Engineer: Here are the two chains we start from.
Target, a DUF1638 domain-containing protein from Bacteria: MRIGVVACKIMKLELDKVLSKLDGVTELVYLEEGKHVYPDKLKISVLEEINAIKDKVDVIFLGYGHCQSLKGIEDQFDIPIVHPDAEDCIGILLTPERYAHEITKEAGTWFMTPGWAEAGADMILKALHLDKFDNKEVDTKELTDELFAGYTRGLFIDTGVGNDEYFIDKAKQSCEMFDVRLEKTVSSSTILEDSLAKCREIAGGLTEGQLNDNSIQGVQRKREL
Starting binder, 63 residues: MSEKALDRRIEARARVPMQAKAEILWSLAFGGSYDVSDEEVDRLADELIENFREIIAARRRMQ
What does the binder sit on?

Analyst: Two binder helices lie across a mostly greasy patch of the target. Helix 1 places Trp26 and Phe30 among the target's Trp110, Trp116, Ile124 and Leu128. Helix 2 begins at Asp38, beside the target's Tyr38, Pro39, Asp40 and Lys41, and runs on towards an acidic stretch, the target's Glu137, Glu142 and Glu146. All of this, shapes and rankings alike, is a structure model's prediction that no experiment has checked.

Engineer: Start with Val41Met, near the beginning of helix 2. How does that mutant compare with the parent?

Analyst: It ranks far lower, so the parent stays. Val41 packs on the target's Tyr38 and Pro39, while Met41 keeps only Pro39. Further off, Arg13, Gln19 and Trp26 each lose a hydrogen bond to the target's backbone. Perhaps the longer, floppier methionine suits this spot less well than compact valine.

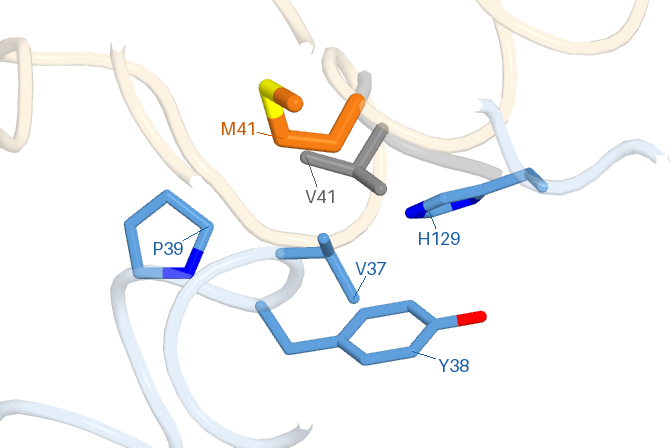
Val41Met on the binder, with the old side chain in gray, the new one in orange and the target's Val37, Tyr38, Pro39 and His129 in blue. Dashes in these pictures mark polar contacts in a single prediction; the text counts only contacts that most of the models share.

Engineer: Next, Asp38Pro, at the first residue of helix 2.

Analyst: Predicted binding is reduced, and the parent stays. Asp38 hydrogen-bonds through its side chain to the backbone of the target's Asp40 and Lys41, and through its own backbone to Asp40. Pro38 only packs on Asp40. Proline has neither a polar side chain nor a backbone N-H to offer, which probably explains the loss. Nearby, Leu28 and Val41 also lose packing, and a new salt bridge from Arg53 to the target's Glu137 doesn't make up for it.

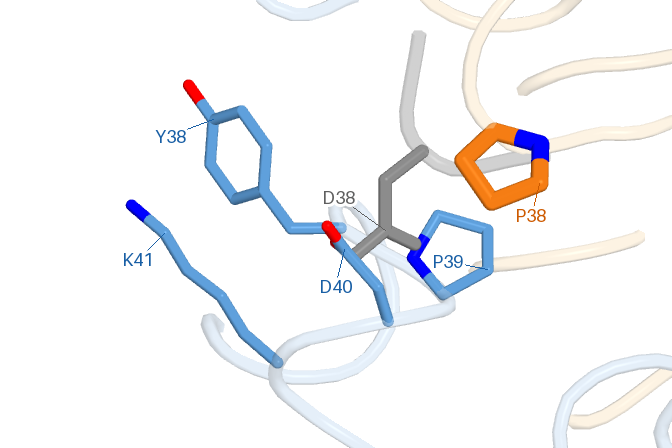
Asp38Pro on the binder, beside the target's Tyr38, Pro39, Asp40 and Lys41.

Engineer: Trp26Phe, in the middle of helix 1?

Analyst: This mutant is expected to be a stronger binder, and it becomes the new parent. Trp26 packs on the target's Trp110, Ile124, Leu128, Leu147 and Phe148, and hydrogen-bonds to the backbone of Ile124. Phe26 gives up that bond and Leu147 but keeps the other four. The contact list alone doesn't explain the gain; one possibility is that a smaller aromatic ring is less crowded here.

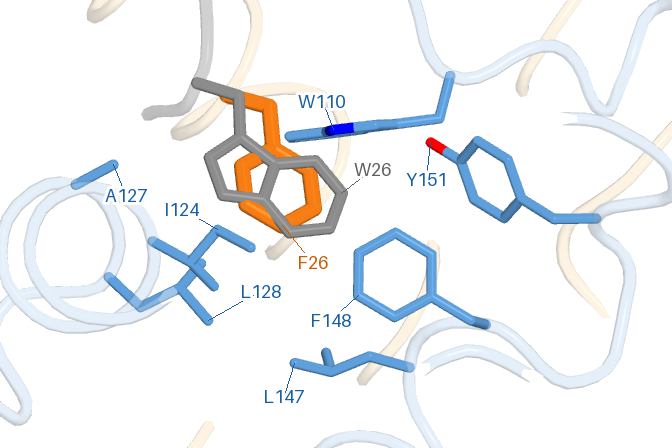
Trp26Phe on the binder, with the target's Trp110, Ile124, Ala127, Leu128, Leu147, Phe148 and Tyr151.

Engineer: With Phe26 in place, take four swaps at once: Arg13Thr/Glu23Val/Leu25Tyr/Asp42Phe.

Analyst: A sharp drop: the mutant ranks far lower, and the model finds no placement it trusts. The parent stays. In it, Arg13 packs on the target's Ala107, Gly150 and Tyr151, Glu23 hydrogen-bonds to Tyr151, Leu25 packs on Leu128, and Asp42 hydrogen-bonds to Tyr38. Valine and phenylalanine cannot make the side-chain hydrogen bonds of Glu23 and Asp42, which may contribute, but the four swaps can't be told apart.

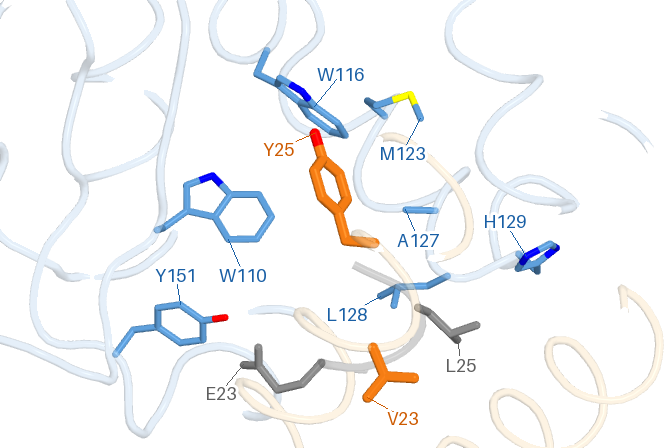
Leu25Tyr and Glu23Val laid onto the earlier design's pose, with the target's Trp110, Trp116, Met123, Ala127, Leu128, His129 and Tyr151.

Engineer: Back to position 38 with a single swap, Asp38His.

Analyst: It is expected to reduce affinity by a wide margin, so Asp38 remains. In this parent, Asp38 also forms a salt bridge with the target's Lys41. His38 still packs on Tyr38, Asp40 and Lys41 and still bonds with Asp40, but the salt bridge and the side chain's bonds to the target's backbone are gone. The likely reason is the lost negative charge next to a lysine.

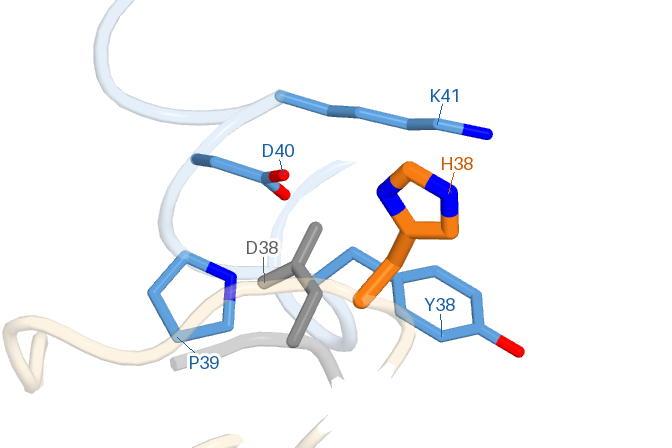
Asp38His on the binder, beside the target's Tyr38, Pro39, Asp40 and Lys41.

Engineer: Now Arg13Tyr/Ala29Thr/Phe30Asn/Ile49Tyr, spread over both helices.

Analyst: Predicted binding is greatly reduced, again without a reliable pose, and the parent is kept. There, Ala29 packs on the target's Trp116 and Ala127, Phe30 on Ile90, Trp110 and Trp116, and Ile49 on Leu130 and Val138. Polar asparagine is a poor match for Phe30's greasy surroundings, a plausible factor that this group of swaps cannot isolate.

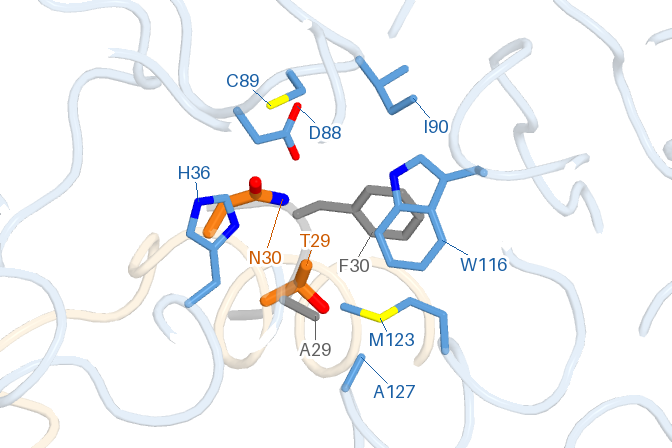
Phe30Asn and Ala29Thr on the binder, with the target's His36, Asp88, Cys89, Ile90, Trp116, Met123 and Ala127.

Engineer: And Ala22Val/Phe26Tyr/Ala29Ile/Asp38Gln?

Analyst: Far weaker, by prediction, and the binder's position can't be modelled with confidence. The parent stays. Ala22 only grazes the target's Leu128 and Leu147, whereas Phe26 and Asp38 are both well engaged. Glutamine is polar but uncharged, so it could not replace Asp38's salt bridge with the target's Lys41. How much each swap costs remains open.

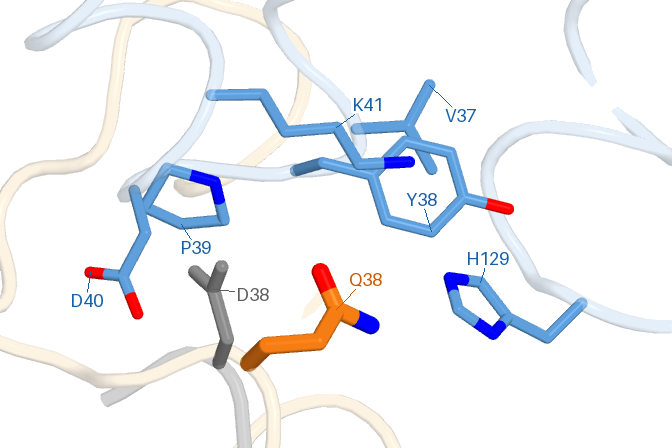
Asp38Gln on the binder, with the target's Val37, Tyr38, Pro39, Asp40, Lys41 and His129.

Engineer: Another group of four: Arg13Glu/Phe30Met/Ala45Ser/Ile49Met.

Analyst: Predicted binding is improved, and all four swaps carry forward. Glu13 loses Arg13's contacts. Met30 keeps its backbone pairing with the target's Cys89 and its packing on Ile90 and Trp116, but leaves Trp110. Ser45 now hydrogen-bonds to the backbone of Leu128 and His129, where Ala45 only packed on His129. Met49 packs on Phe133, Glu137 and Val138. Elsewhere, Arg15 gains a salt bridge with the target's Glu146. Serine's hydroxyl may help, though no single swap can claim the gain.

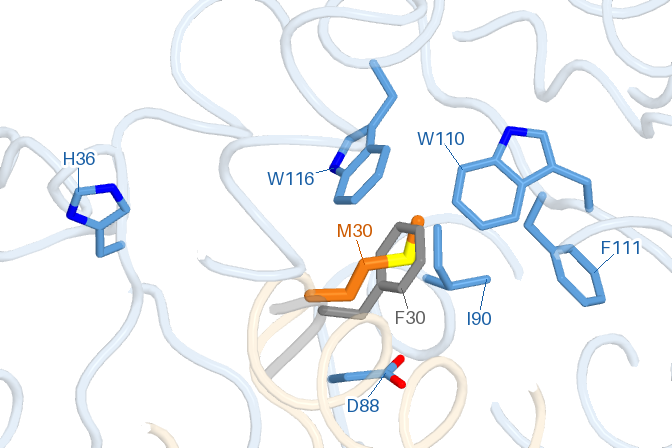
Phe30Met on the binder, with the target's His36, Asp88, Ile90, Trp110, Phe111 and Trp116.

Engineer: From that new parent, Gln19Leu/Tyr34Phe/Leu48Glu.

Analyst: The mutant ranks far lower and has no dependable pose, so the parent holds. Gln19 hydrogen-bonds to the backbone of the target's Glu146, Leu147 and Ala149; Leu48 packs on Leu128 and Leu130; Tyr34 lightly meets Gln68. Leucine can't make Gln19's side-chain bonds, which probably matters, but the three swaps arrive together.

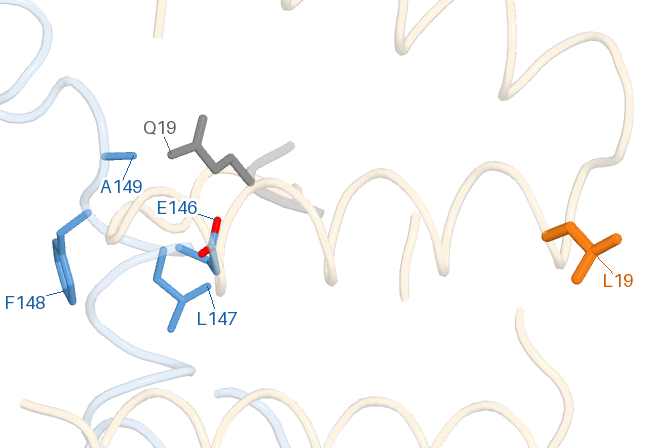
Gln19Leu laid onto the earlier design's pose, with the target's Glu146, Leu147, Phe148 and Ala149.

Engineer: Ala22Pro/Phe26Leu/Gly32Glu/Phe52Val?

Analyst: It is expected to be a much weaker binder, with no settled placement on the target. The parent stays. Its Phe26 packs on the target's Trp110, Ile124, Ala127 and Leu128, and its Phe52 on Glu142, Leu143 and Glu146. Ala22 and Gly32 make only light contact. Proline inside a helix tends to disrupt it, so Ala22Pro may weigh heavily, although nothing here separates it from the rest.

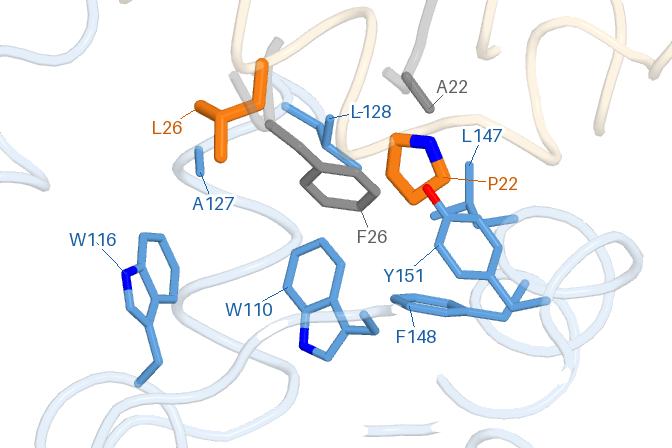
Phe26Leu and Ala22Pro on the binder, with the target's Trp110, Trp116, Ala127, Leu128, Leu147, Phe148 and Tyr151.

Engineer: Then Gln19Asp/Phe52Met/Arg53Val.

Analyst: This one ranks lower, and the parent is retained. Asp19 holds no lasting contact, so Gln19's backbone bonds vanish. Met52 packs on the target's Leu143 and Leu147 but leaves Glu142 and Glu146. Val53 merely brushes Val138, where Arg53 had a salt bridge with Glu137. Losing that charge pairing is one likely cost among several.

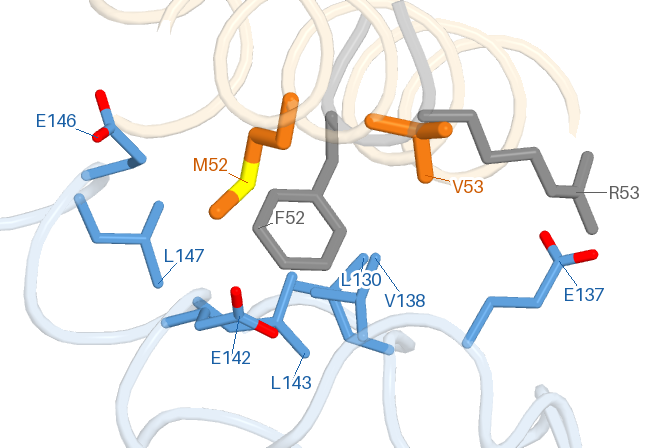
Phe52Met and Arg53Val on the binder, with the target's Leu130, Glu137, Val138, Glu142, Leu143, Glu146 and Leu147.

Engineer: Met18Ile/Phe26Ile/Ser37Trp/Asp38Glu?

Analyst: Predicted affinity falls steeply, and the model can't place this mutant reliably. The parent is unchanged. In it, Met18 packs on the target's Glu146 and Leu147, Phe26 fills its greasy site, Ser37 hardly meets Asp40, and Asp38 bonds around Asp40 and Lys41. Glutamate keeps the negative charge at 38, so charge loss there can't be the cause; isoleucine does remove the aromatic ring at 26, a possible contributor.

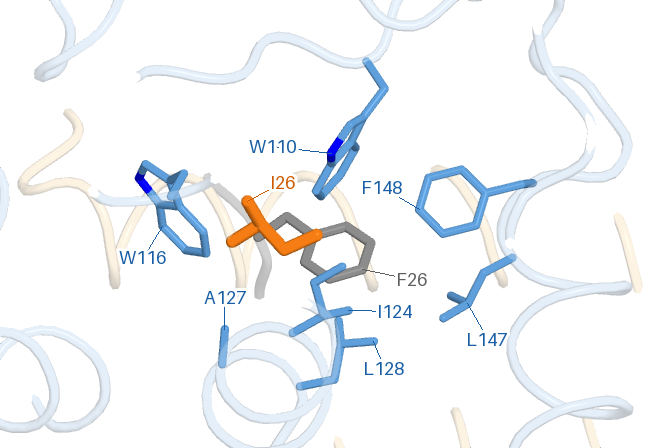
Phe26Ile on the binder, with the target's Trp110, Trp116, Ile124, Ala127, Leu128, Leu147 and Phe148.

Engineer: Three swaps on helix 2: Leu48Ser/Phe52Met/Arg59His.

Analyst: Far lower in the ranking, so none is kept. Ser48 only skims the target's Leu128 and Leu130, which Leu48 packs on. Met52 still packs on Leu143 and Glu146, trading Glu142 for Phe133. His59 hydrogen-bonds to Glu146 in place of Arg59's salt bridge. On helix 1, Gln19 also loses backbone bonds. Serine is small and polar, a weak substitute for leucine against two leucines, but the blame may be shared.

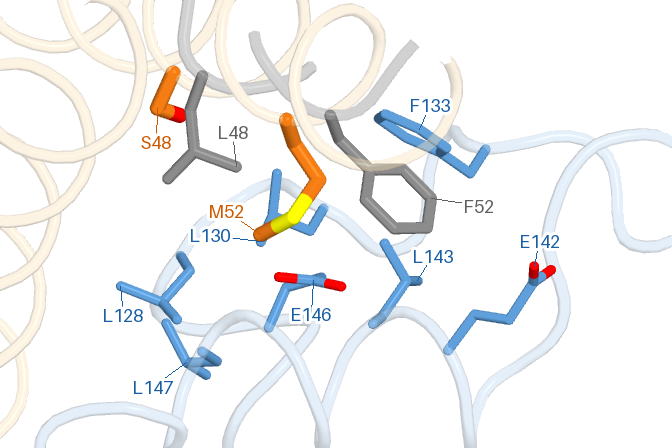
Phe52Met and Leu48Ser on the binder, with the target's Leu128, Leu130, Phe133, Glu142, Leu143, Glu146 and Leu147.

Engineer: Ala29Ile/Val41Trp/Leu48Lys?

Analyst: The mutant is expected to bind far more weakly, and the whole binder shifts on the target. The parent stays. Ile29 actually gains packing, on the target's Trp110 and Ala127 as well as Trp116. Trp41 leaves Tyr38 and Pro39 for Leu128 and the backbone of Ala127, and Lys48 finds no stable partner. Arg15's salt bridge with Glu146 disappears. The added bulk at 29 and 41 may push the helices out of place, though Leu48Lys is tangled up with it.

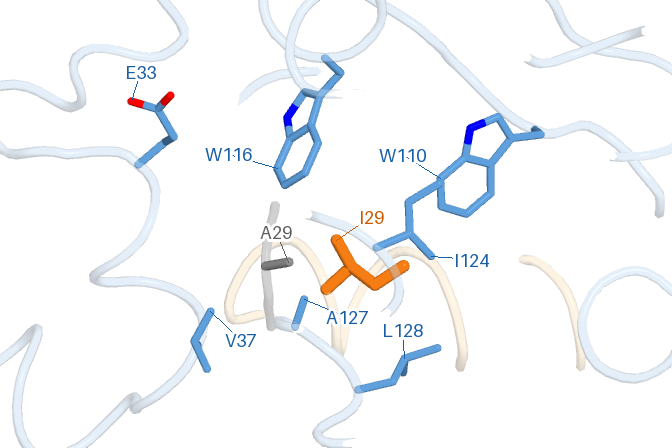
Ala29Ile on the binder, with the target's Glu33, Val37, Trp110, Trp116, Ile124, Ala127 and Leu128.

Engineer: One swap alone, Phe26Gly.

Analyst: Predicted binding is reduced, and Phe26 stays. Gly26 just touches the target's Leu128, leaving Trp110, Ile124 and Ala127 uncovered. Gln19 and Ser45 also lose some of their bonds to the target's backbone. Glycine has no side chain to fill the greasy site, which is the simplest explanation.

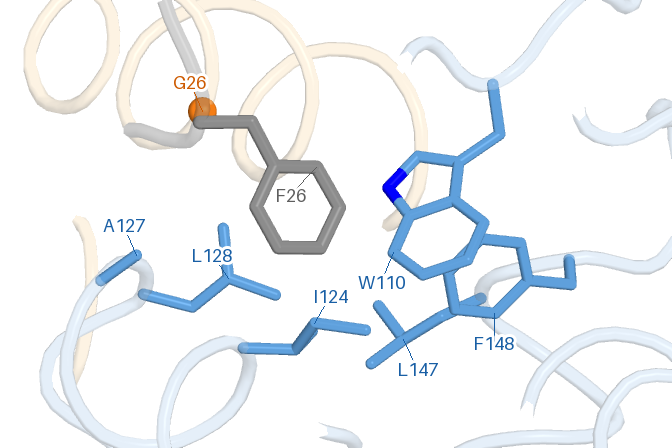
Phe26Gly on the binder, with the target's Trp110, Ile124, Ala127, Leu128, Leu147 and Phe148.

Engineer: Leu25Asn/Phe26Tyr/Asp38Thr?

Analyst: It ranks far below the parent, which is kept, and no convincing pose emerges. The parent's Leu25 packs on the target's Leu128, Phe26 on its greasy cluster, and Asp38 pairs with Lys41. Threonine is neutral and can't restore that charge pairing, a probable share of the loss, but the other two swaps may count as well.

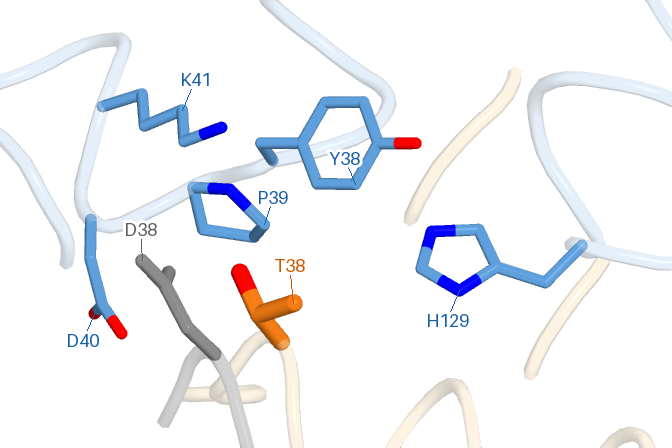
Asp38Thr on the binder, with the target's Tyr38, Pro39, Asp40, Lys41 and His129.

Engineer: Arg59Lys, near the end of helix 2.

Analyst: Predicted binding is essentially unchanged, so the parent keeps Arg59. Arginine and lysine both form a salt bridge with the target's Glu146. A positive charge appears to be what counts here.

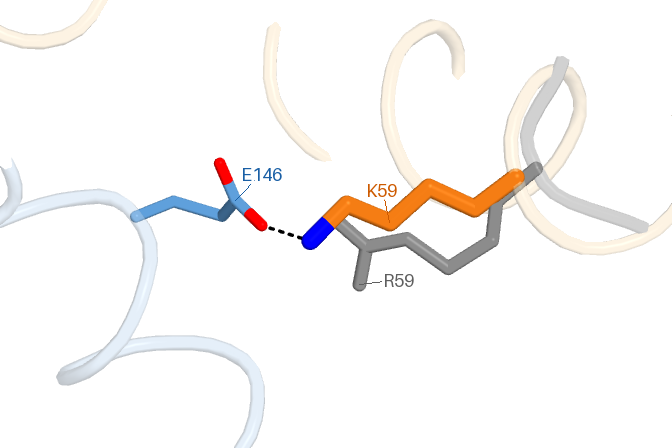
Arg59Lys on the binder, beside the target's Glu146.

Engineer: The same swap with two more on helix 1: Lys4Arg/Pro17Arg/Arg59Lys.

Analyst: This mutant ranks higher and becomes the parent. Lys59 again pairs with the target's Glu146. Positions 4 and 17 have no steady target contact before or after, so the interface doesn't explain the gain. Since Arg59Lys alone changes nothing much, the improvement more likely involves the other two, separately or together. Pro17 lies within a helix, where arginine fits better than proline, so a steadier helix is one possibility.

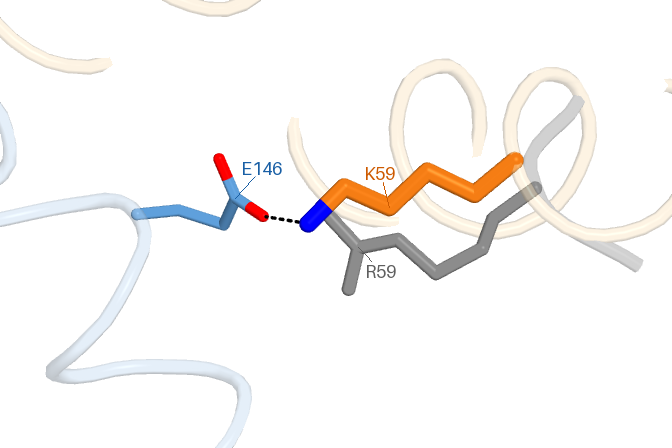
Arg59Lys on the binder in the three-swap mutant, beside the target's Glu146.

Engineer: Which sequence is the overall best?

Analyst: That last mutant, which ranks far above the starting design and has a confidently predicted interface.
Best design: MSERALDRRIEAEARVRMQAKAEILFSLAMGGSYDVSDEEVDRLSDELMENFREIIAAKRRMQ

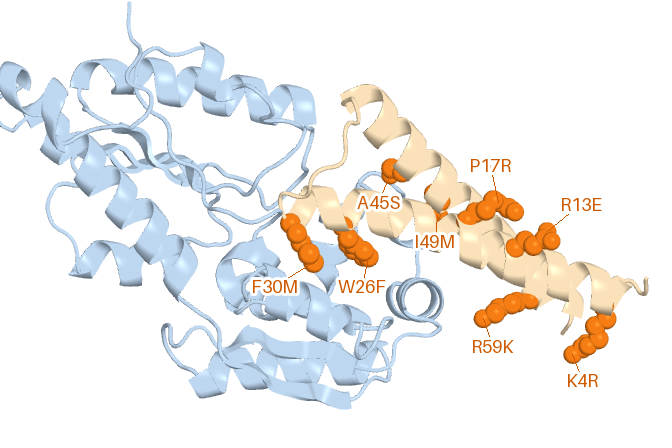
The whole final complex, with the target in pale blue, the binder in pale orange, and the side chains that differ from the start as orange spheres.

Engineer: So what does this target want from a binder?

Analyst: The predictions favor a greasy center with charges placed around it. At position 26, facing the target's Trp110, Ile124 and Leu128, they favor phenylalanine: it outranks tryptophan, and glycine alone is worse. Tyrosine, leucine and isoleucine appear only in groups that fail, so their own effects are unknown.

At position 38, keep aspartate, which reaches the target's Lys41 and nearby backbone. Proline and histidine each lose on their own; glutamine, glutamate and threonine are seen only in failing groups. At 41, compact valine beats methionine beside the target's Tyr38 and Pro39, and tryptophan fares badly in company.

Around the target's acidic stretch, a positive charge suits position 59, as lysine or arginine, and probably position 53, as arginine. Gln19 is worth keeping for its bonds to the target's backbone, and Leu48 and Phe52 for their packing, though every swap tried at these three came with others. Met30, Ser45 and Met49 belong to a group that improves the prediction, without proof that each helps.

What to avoid, then, is losing the charge at 38, emptying position 26, or putting polar or charged side chains at 48. Proline within the helices also looks risky, and residues that never touch the target still deserve attention.